# Mutating a minibinder against 6-carboxy-5,6,7,8-tetrahydropterin synthase

The target is 6-carboxy-5,6,7,8-tetrahydropterin synthase from Myxococcia.

Target sequence: MESWCRWGRYGRSTGGEEFPGVFSMLRVTRSIHFSTSLRYWLGDLSEQENRKRFGQDADRHGHNYRLEITVQGEPDALTGMVINLAQIKEVAEREIMGRFDHKDLNHDTEYFVTIPPTPENFASLIFRLLDEALPEGLLNRVRLHQSSDLYVDVIRPDS

Starting binder: QNYDFKSDNELSEFVLEQIQELLFDEKKVHSTETIDLGKFKLILTRSVDKKGNIFIVAKVLDKDGKEYMTFNLVSDTNHTVDLTLYDNGENQ

A model of the two together, with the target as the first chain:
Amino acid sequence: MESWCRWGRYGRSTGGEEFPGVFSMLRVTRSIHFSTSLRYWLGDLSEQENRKRFGQDADRHGHNYRLEITVQGEPDALTGMVINLAQIKEVAEREIMGRFDHKDLNHDTEYFVTIPPTPENFASLIFRLLDEALPEGLLNRVRLHQSSDLYVDVIRPDS
Amino acid sequence: QNYDFKSDNELSEFVLEQIQELLFDEKKVHSTETIDLGKFKLILTRSVDKKGNIFIVAKVLDKDGKEYMTFNLVSDTNHTVDLTLYDNGENQ
Repeated sequence: MESWCRWGRYGRSTGGEEFPGVFSMLRVTRSIHFSTSLRYWLGDLSEQENRKRFGQDADRHGHNYRLEITVQGEPDALTGMVINLAQIKEVAEREIMGRFDHKDLNHDTEYFVTIPPTPENFASLIFRLLDEALPEGLLNRVRLHQSSDLYVDVIRPDS
Repeated sequence: QNYDFKSDNELSEFVLEQIQELLFDEKKVHSTETIDLGKFKLILTRSVDKKGNIFIVAKVLDKDGKEYMTFNLVSDTNHTVDLTLYDNGENQ
């Protein structure tokens, strides 16, 4: 059994007291780091048009990303287990590290042919990939740090 | 005692158990304690702010004193618990 956040007294009565859910929601965040090369470039535009449109970002450059992955759920009433920490790490390593780490986003992936790899577009893609690989509804937020001063959040809408 | 963790998952699970026990220990409003785990040292810090939010920091240090894992927990007064895990020793 993988690592779990357990609450030993959740839903248990002790000394005549009732403790139905010592917390209503658990959020767990894990982070990974990875690096890519990229340029802002659309494959169906000329070089001149790409450079006019994207300026300096049309030149090949790189970013060292920090990705925060937040999942959330309610504890199971019987076991108190909510979230498998090992699963979050395994999914992040397979779906994000495996696809993007030490890769060129334009040439080594298929995702940025018709849209540029802006932090907004990249964070949205990452959210979709993780959401498809994690149990339904578990993923709450992706925060992609492109630098110490810039990050983008993609957050699951309220249901 | 002699702690022999077979994996980082086992270590993480042990630390989470300590965090859970500390979270519900109402007598330890502000505390810092150190547990010798053999290959690692675990430092647990509990604090409570003026609003009643509970903060727990768990740092797992290796033999050289470098942070191997760090857990930050915040439990707010609405019973929402935010837990963050940093795997500092393996991702760098």

All structures and outcomes here come from comparing computed models of the interface, and none is measured.

## The binder's last strand and tail

The first variant changes the binder's L to E at position 83 and Q to H at position 92. Bottom line on this pair: far poorer predicted binding. L83, in the last strand, makes backbone hydrogen bonds with target R27 and T29 and packs against target V28, while Q92 only grazes target H33. The variant cannot be placed reliably, so its contacts are unknown, but a charge beside that valine is a plausible problem. The starting design remains the template, meaning the best design so far, on which each variant is built.

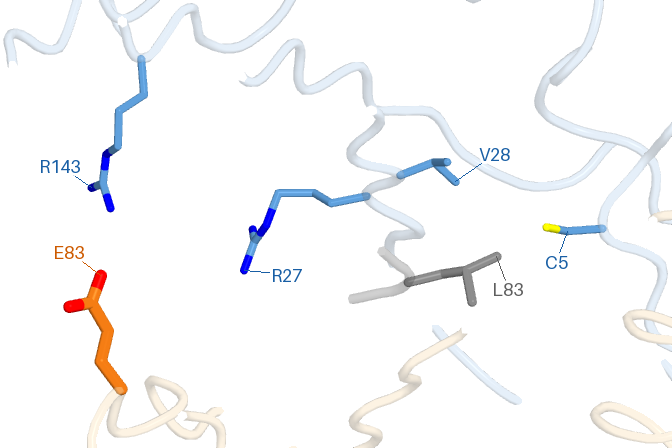
L to E at position 83, laid onto the earlier pose near target C5, R27, V28 and R143, with the old side chain gray, the new one orange and target residues blue. These views use one predicted model apiece and draw its polar contacts as dashes; the description keeps to bonds found in a majority of the models.

It seems that E to K at position 13 with L to I at position 85, placed in the template, is unfavorable to predicted binding. The binder shifts, and position 13 in its first helix trades faint contact with target E2 and S3 for packing on target V82. I85 keeps the leucine's backbone bond to target T29 and packing on R30, and also reaches the target's own L85. These contacts don't explain the loss.

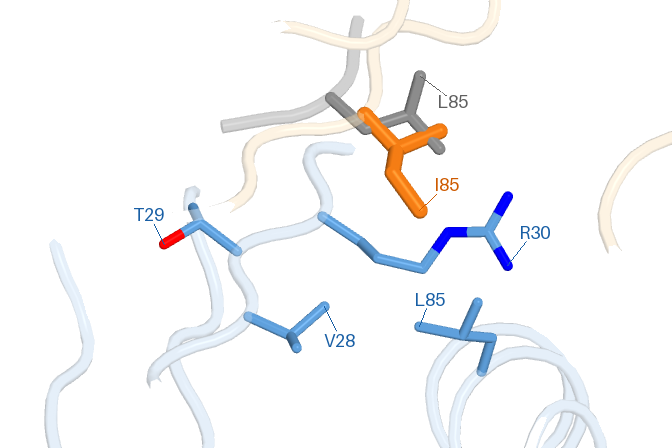
L to I at position 85, near target V28, T29, R30 and L85.

Introducing D to Q at position 87 and E to Y at position 90 lowers predicted affinity. D87 forms salt bridges with target R30 and K89, whereas neutral Q87 only hydrogen-bonds to R30. In the tail, Y90 gains packing on target I32 and H33. Binder L83 also gains target W7, but binder F24 and H79 lose their packing on target V22. The lost charge pairing may outweigh the gains.

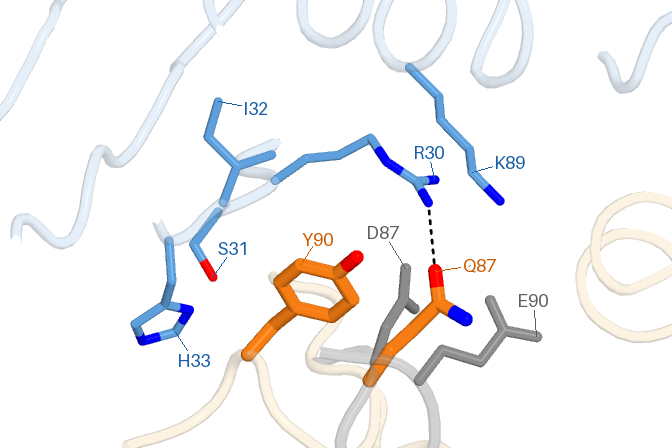
E to Y at position 90 and D to Q at position 87, with the old binder laid onto the new pose, near target R30, I32, H33 and K89.

Bottom line on F to S at position 24 plus D to Y at position 87: much poorer binding in the model. The helix residue F24 rests on target V22, while the small, polar serine finds no lasting contact, and binder H79 loses V22 too. Y87 lies against target R30 without the aspartate's salt bridges. Hydrophobic packing and charge pairing vanish together, so either could be responsible.

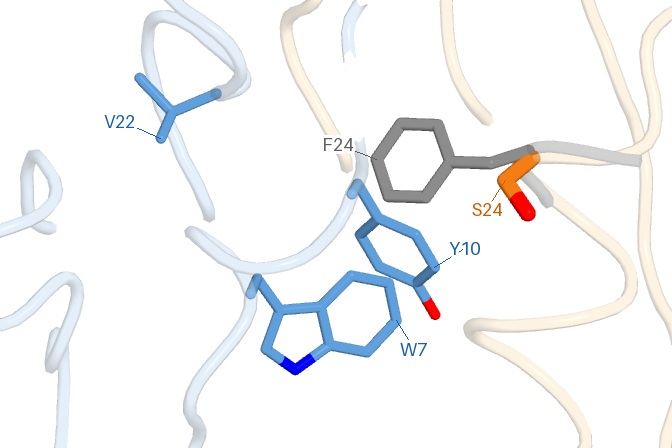
F to S at position 24, near target W7, Y10 and V22.

D to K at position 82 with L to E at position 85 looks strongly unfavorable to predicted binding. In the template, D82 forms a salt bridge with target R27, and binder L85 packs along target R30. No trustworthy arrangement emerges for the variant. Lysine would face a like charge in R27, a likely source of trouble, though the leucine is lost as well.

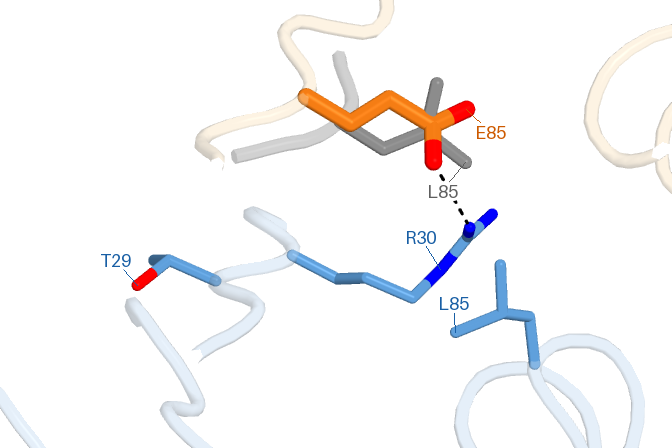
L to E at position 85, near target T29, R30 and L85.

## The first helix and the target's aromatic residues

Introducing L to V at position 16 and F to L at position 24 keeps predicted affinity about level. Position 16 moves from target C5 and L85 to target W7, and L24 holds on to target V22 while adding Y10. Both sites stay hydrophobic, and an aromatic ring appears optional at 24. The template is unchanged.

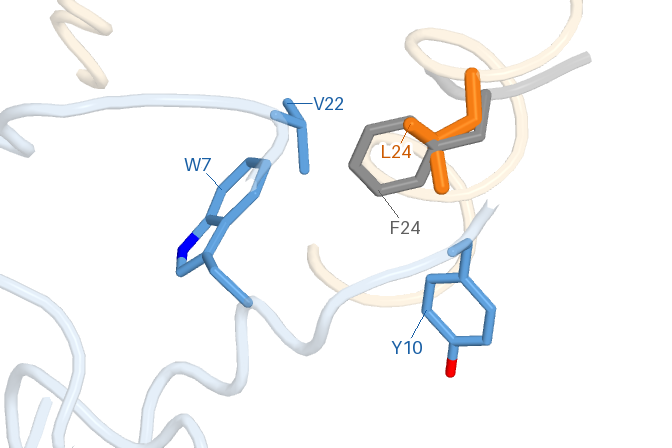
F to L at position 24, near target W7, Y10 and V22.

Bottom line on L to I at position 73 with H to F at position 79: poorer predicted binding. Position 73, in the fourth strand, moves from target W7 to F23. F79 keeps the histidine's packing on target V22 and F23 and its backbone bond to S24, but the ring cannot hydrogen-bond to the V22 backbone. The binder shifts, gaining helix contacts with target L85 and F23 while binder T84 loses target T29 and binder D87 loses target K89. Those polar and strand contacts may be worth more than the new ones.

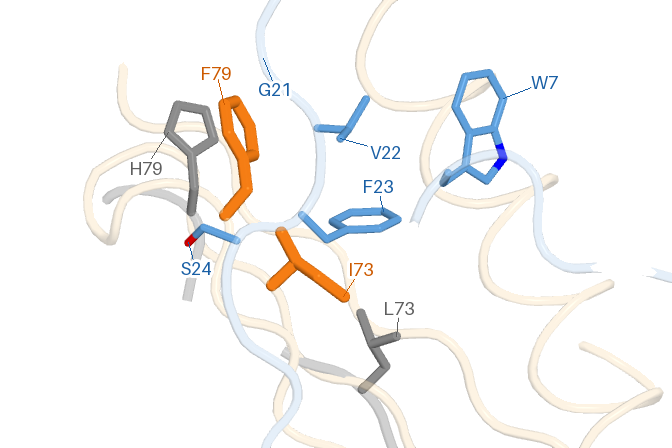
H to F at position 79 and L to I at position 73, near target W7, V22, F23 and S24.

It seems that S to E at position 12 with Q to M at position 20 is favorable to predicted binding. S12 hardly reaches target S3, whereas E12 forms salt bridges with target R30 and K89. M20 keeps the glutamine's contact with target W7 and adds Y10, as suits a flexible, nonpolar side chain among aromatic rings. The binder repositions and its D87 lets go of target K89. Either mutation could drive the gain, and both go into the new template.

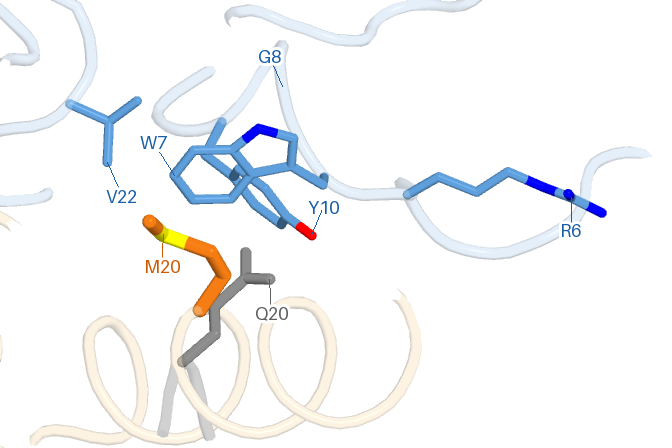
Q to M at position 20, near target R6, W7, Y10 and V22.

Introducing H to F at position 79 and L to Y at position 83 lowers modelled affinity. H79 sits only loosely against the target in this template, and F79 restores packing on target V22 and F23 and the backbone bond to S24. Y83 keeps the strand pairing and target V28 but trades target W7 for L85. The binder shifts, and its E17 gains a salt bridge with target R6. The loss despite these additions hints that the larger rings fit poorly.

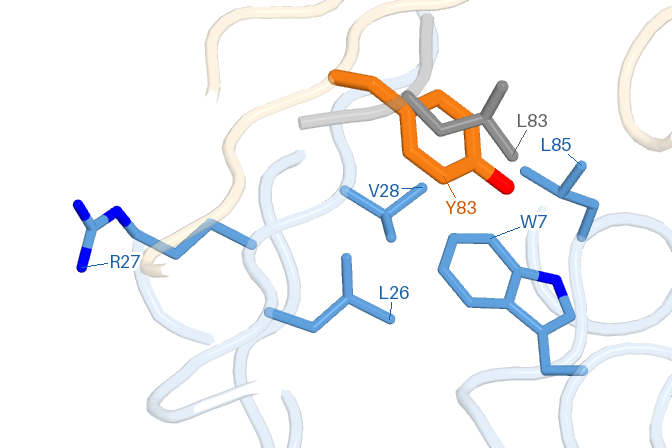
L to Y at position 83, near target W7, R27, V28 and L85.

Bottom line on E to R at position 17 and L to N at position 83: far poorer predicted binding. E17 only brushes target W7 and Y10 here, while L83 packs against target W7 and V28. As with glutamate at 83, the model finds no dependable placement. That suggests the site needs a nonpolar side chain, although an arginine near target R6 could also hurt.

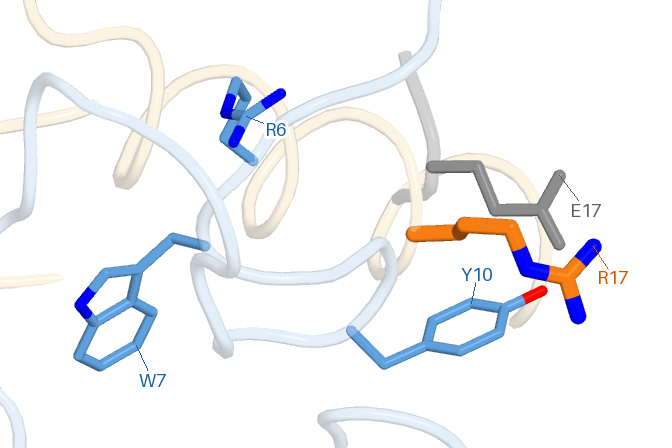
E to R at position 17, near target R6, W7 and Y10.

## The target's strand from R27 to H33

D to Y at position 82 together with L to Y at position 85 appears very unfavorable to predicted binding. Y82 still lies against target R27, but the salt bridge is gone. Y85 keeps the leucine's contacts with target T29 and R30, and binder Q92 gains a hydrogen bond to target H33. Both replacements of D82 accompany large losses, which points to its charge, but both come with a mutation at 85.

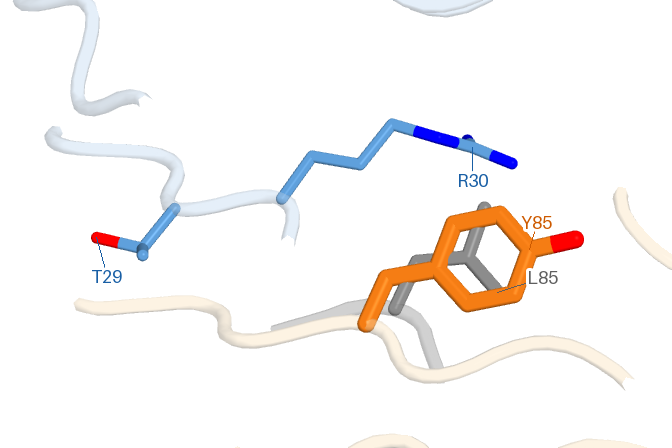
L to Y at position 85, near target T29 and R30.

Introducing E to R at position 13 and E to L at position 90 leaves expected affinity about the same. Neither residue at 13 holds a stable contact, so reversing that charge seems to matter little. The binder shifts, and position 90 exchanges target H33 for I32. Leucine suits that nonpolar neighbor but brings no net gain, so the template stays.

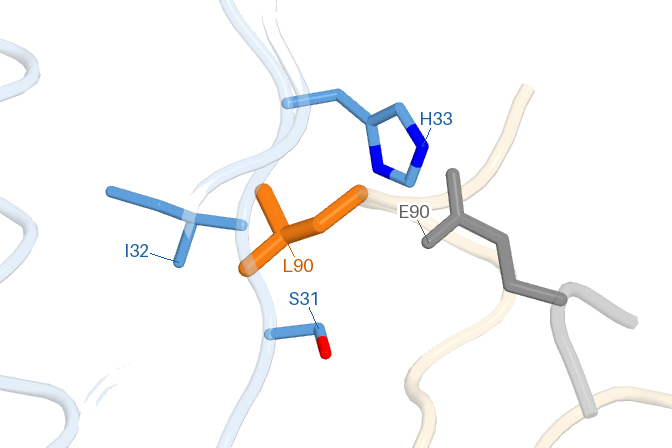
E to L at position 90, with the old binder laid onto the new pose, near target S31, I32 and H33.

Bottom line on L to E at position 85 with E to H at position 90: poorer computed binding. E85 keeps the backbone bond to target T29 and replaces packing on R30 with a salt bridge, while H90 loses the glutamate's contact with target H33. Since that tail contact seems dispensable in the previous variant, I suspect position 85. Binder E12 and D87 already pair with target R30, and another acid may not repay the lost leucine.

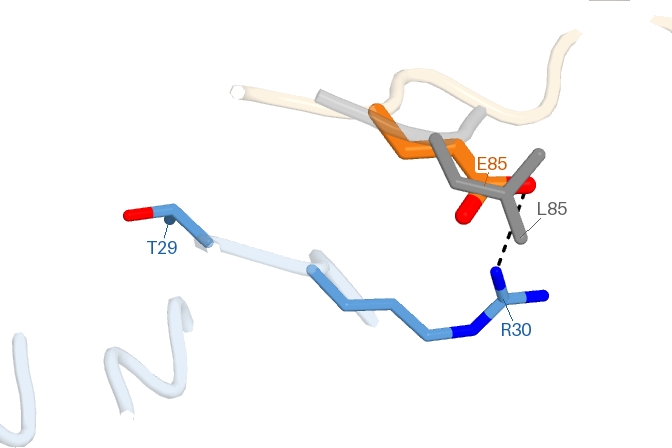
L to E at position 85, near target T29 and R30.

## Around target W7 and F23, and the binder's loops

It seems that L to M at position 16 with L to Y at position 83 is unfavorable to predicted binding. Both leucines touch target W7 in the template, and neither replacement does. M16 goes to target C5, while Y83 retains only the strand pairing and target V28. Tyrosine at 83 again gives up the tryptophan, which may account for part of the decline.

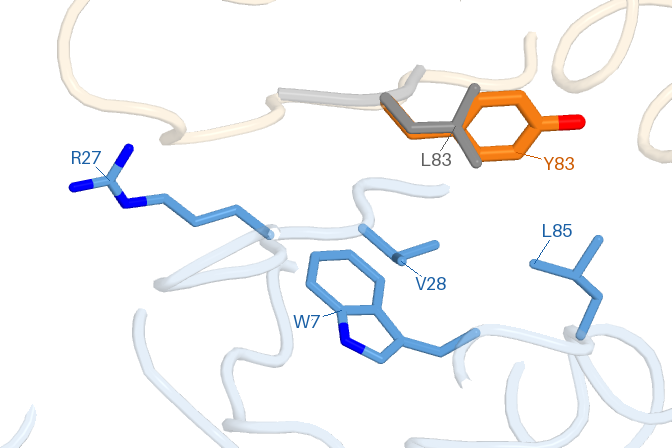
L to Y at position 83, near target W7, R27, V28 and L85.

Introducing E to Y at position 26 and V to F at position 81 lowers predicted affinity. Loop residue 26 goes from no regular contact to grazing target F19. F81 preserves the backbone bonds with target M25 and R27, but packs on W7 and F23 in place of L26, and the binder shifts. Valine favors strands, and its compact shape probably fits this spot better.

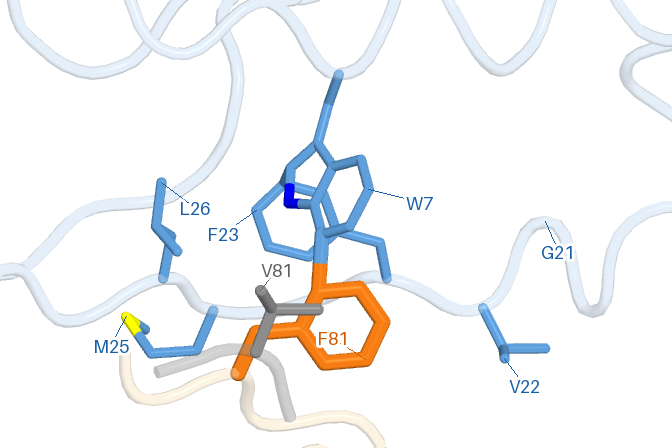
V to F at position 81, near target W7, F23, M25 and L26.

Bottom line on T to S at position 84 and E to L at position 90: predicted binding essentially unaffected. Without the threonine's methyl group, S84 scarcely meets target T29. As the binder shifts, L90 leaves target H33 for I32, K89 and E93. The changes may cancel or may both be minor, and neither is kept.

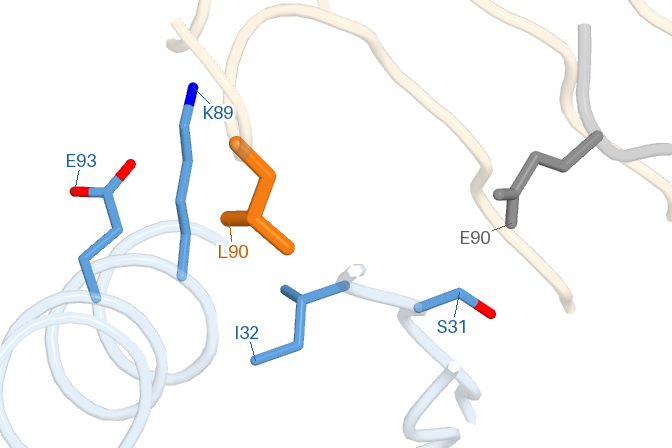
E to L at position 90, with the old binder laid onto the new pose, near target S31, I32, K89 and E93.

S to M at position 75 with H to G at position 79 appears favorable to predicted binding. S75, in the fourth strand, has no consistent partner, whereas the longer methionine reaches target F23. G79 replaces the histidine's faint contacts with backbone hydrogen bonds to target S24 and M25. Removing the side chain may let the strands close up while methionine covers the aromatic ring. Their separate effects are unknown, and this pair becomes part of the template.

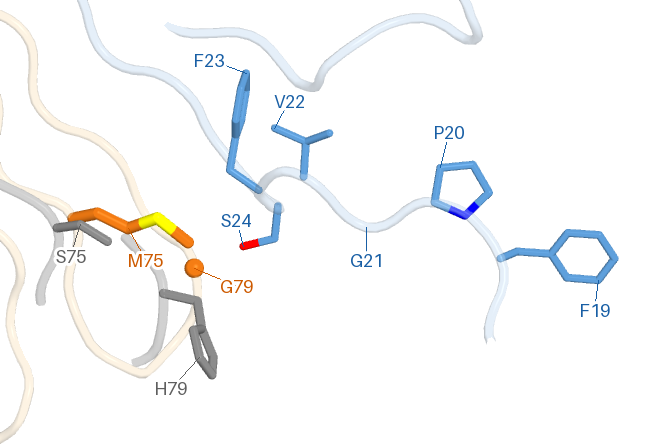
H to G at position 79 and S to M at position 75, near target V22, F23 and S24.

Introducing K to D at position 50 and E to A at position 90 keeps modelled affinity roughly where it is. Neither loop position engages the target steadily before or after, which fits the flat result. Binder E13 picks up target S3 and binder E17 pairs with target R9, without evident benefit, so the template stands.

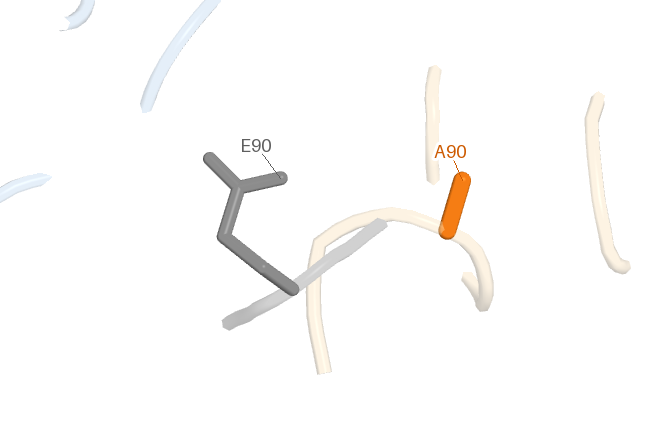
E to A at position 90, with the old binder laid onto the new pose and no target residue close enough to draw.

## What the target wants from a binder

The best design overall carries S to E at position 12, Q to M at position 20, S to M at position 75 and H to G at position 79. Its interface is modelled with confidence, and it is predicted to bind better than the start.

Final binder: QNYDFKSDNELEEFVLEQIMELLFDEKKVHSTETIDLGKFKLILTRSVDKKGNIFIVAKVLDKDGKEYMTFNLVMDTNGTVDLTLYDNGENQ

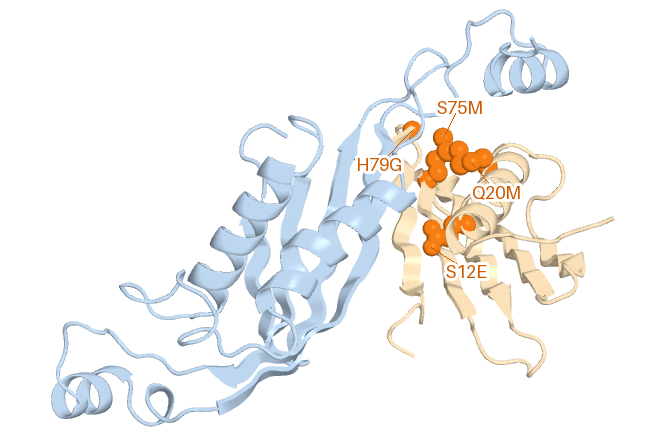
The final complex, with the target pale blue, the binder pale orange and side chains that differ from the start as orange spheres.

The predictions favor a binder strand, positions 79 to 85, that pairs backbone to backbone with target S24 through T29. Along it they favor glycine at 79, a compact valine at 81 and leucines at 83 and 85. Target F23 draws hydrophobic side chains, here binder M20, F24, M75 and V81, and leucine appears acceptable at 24. Acids belong opposite the target's basic residues: binder D82 at R27, D87 at R30, and E12 at R30 and K89.

Every variant carries two mutations, so these preferences are inferences. They argue against polar residues at 83, aromatic rings at 79, 81, 83 and 85, an acid at 85, serine at 24, and removing the acids at 82 or 87. Extra tail contacts from position 90 bring no predicted gain.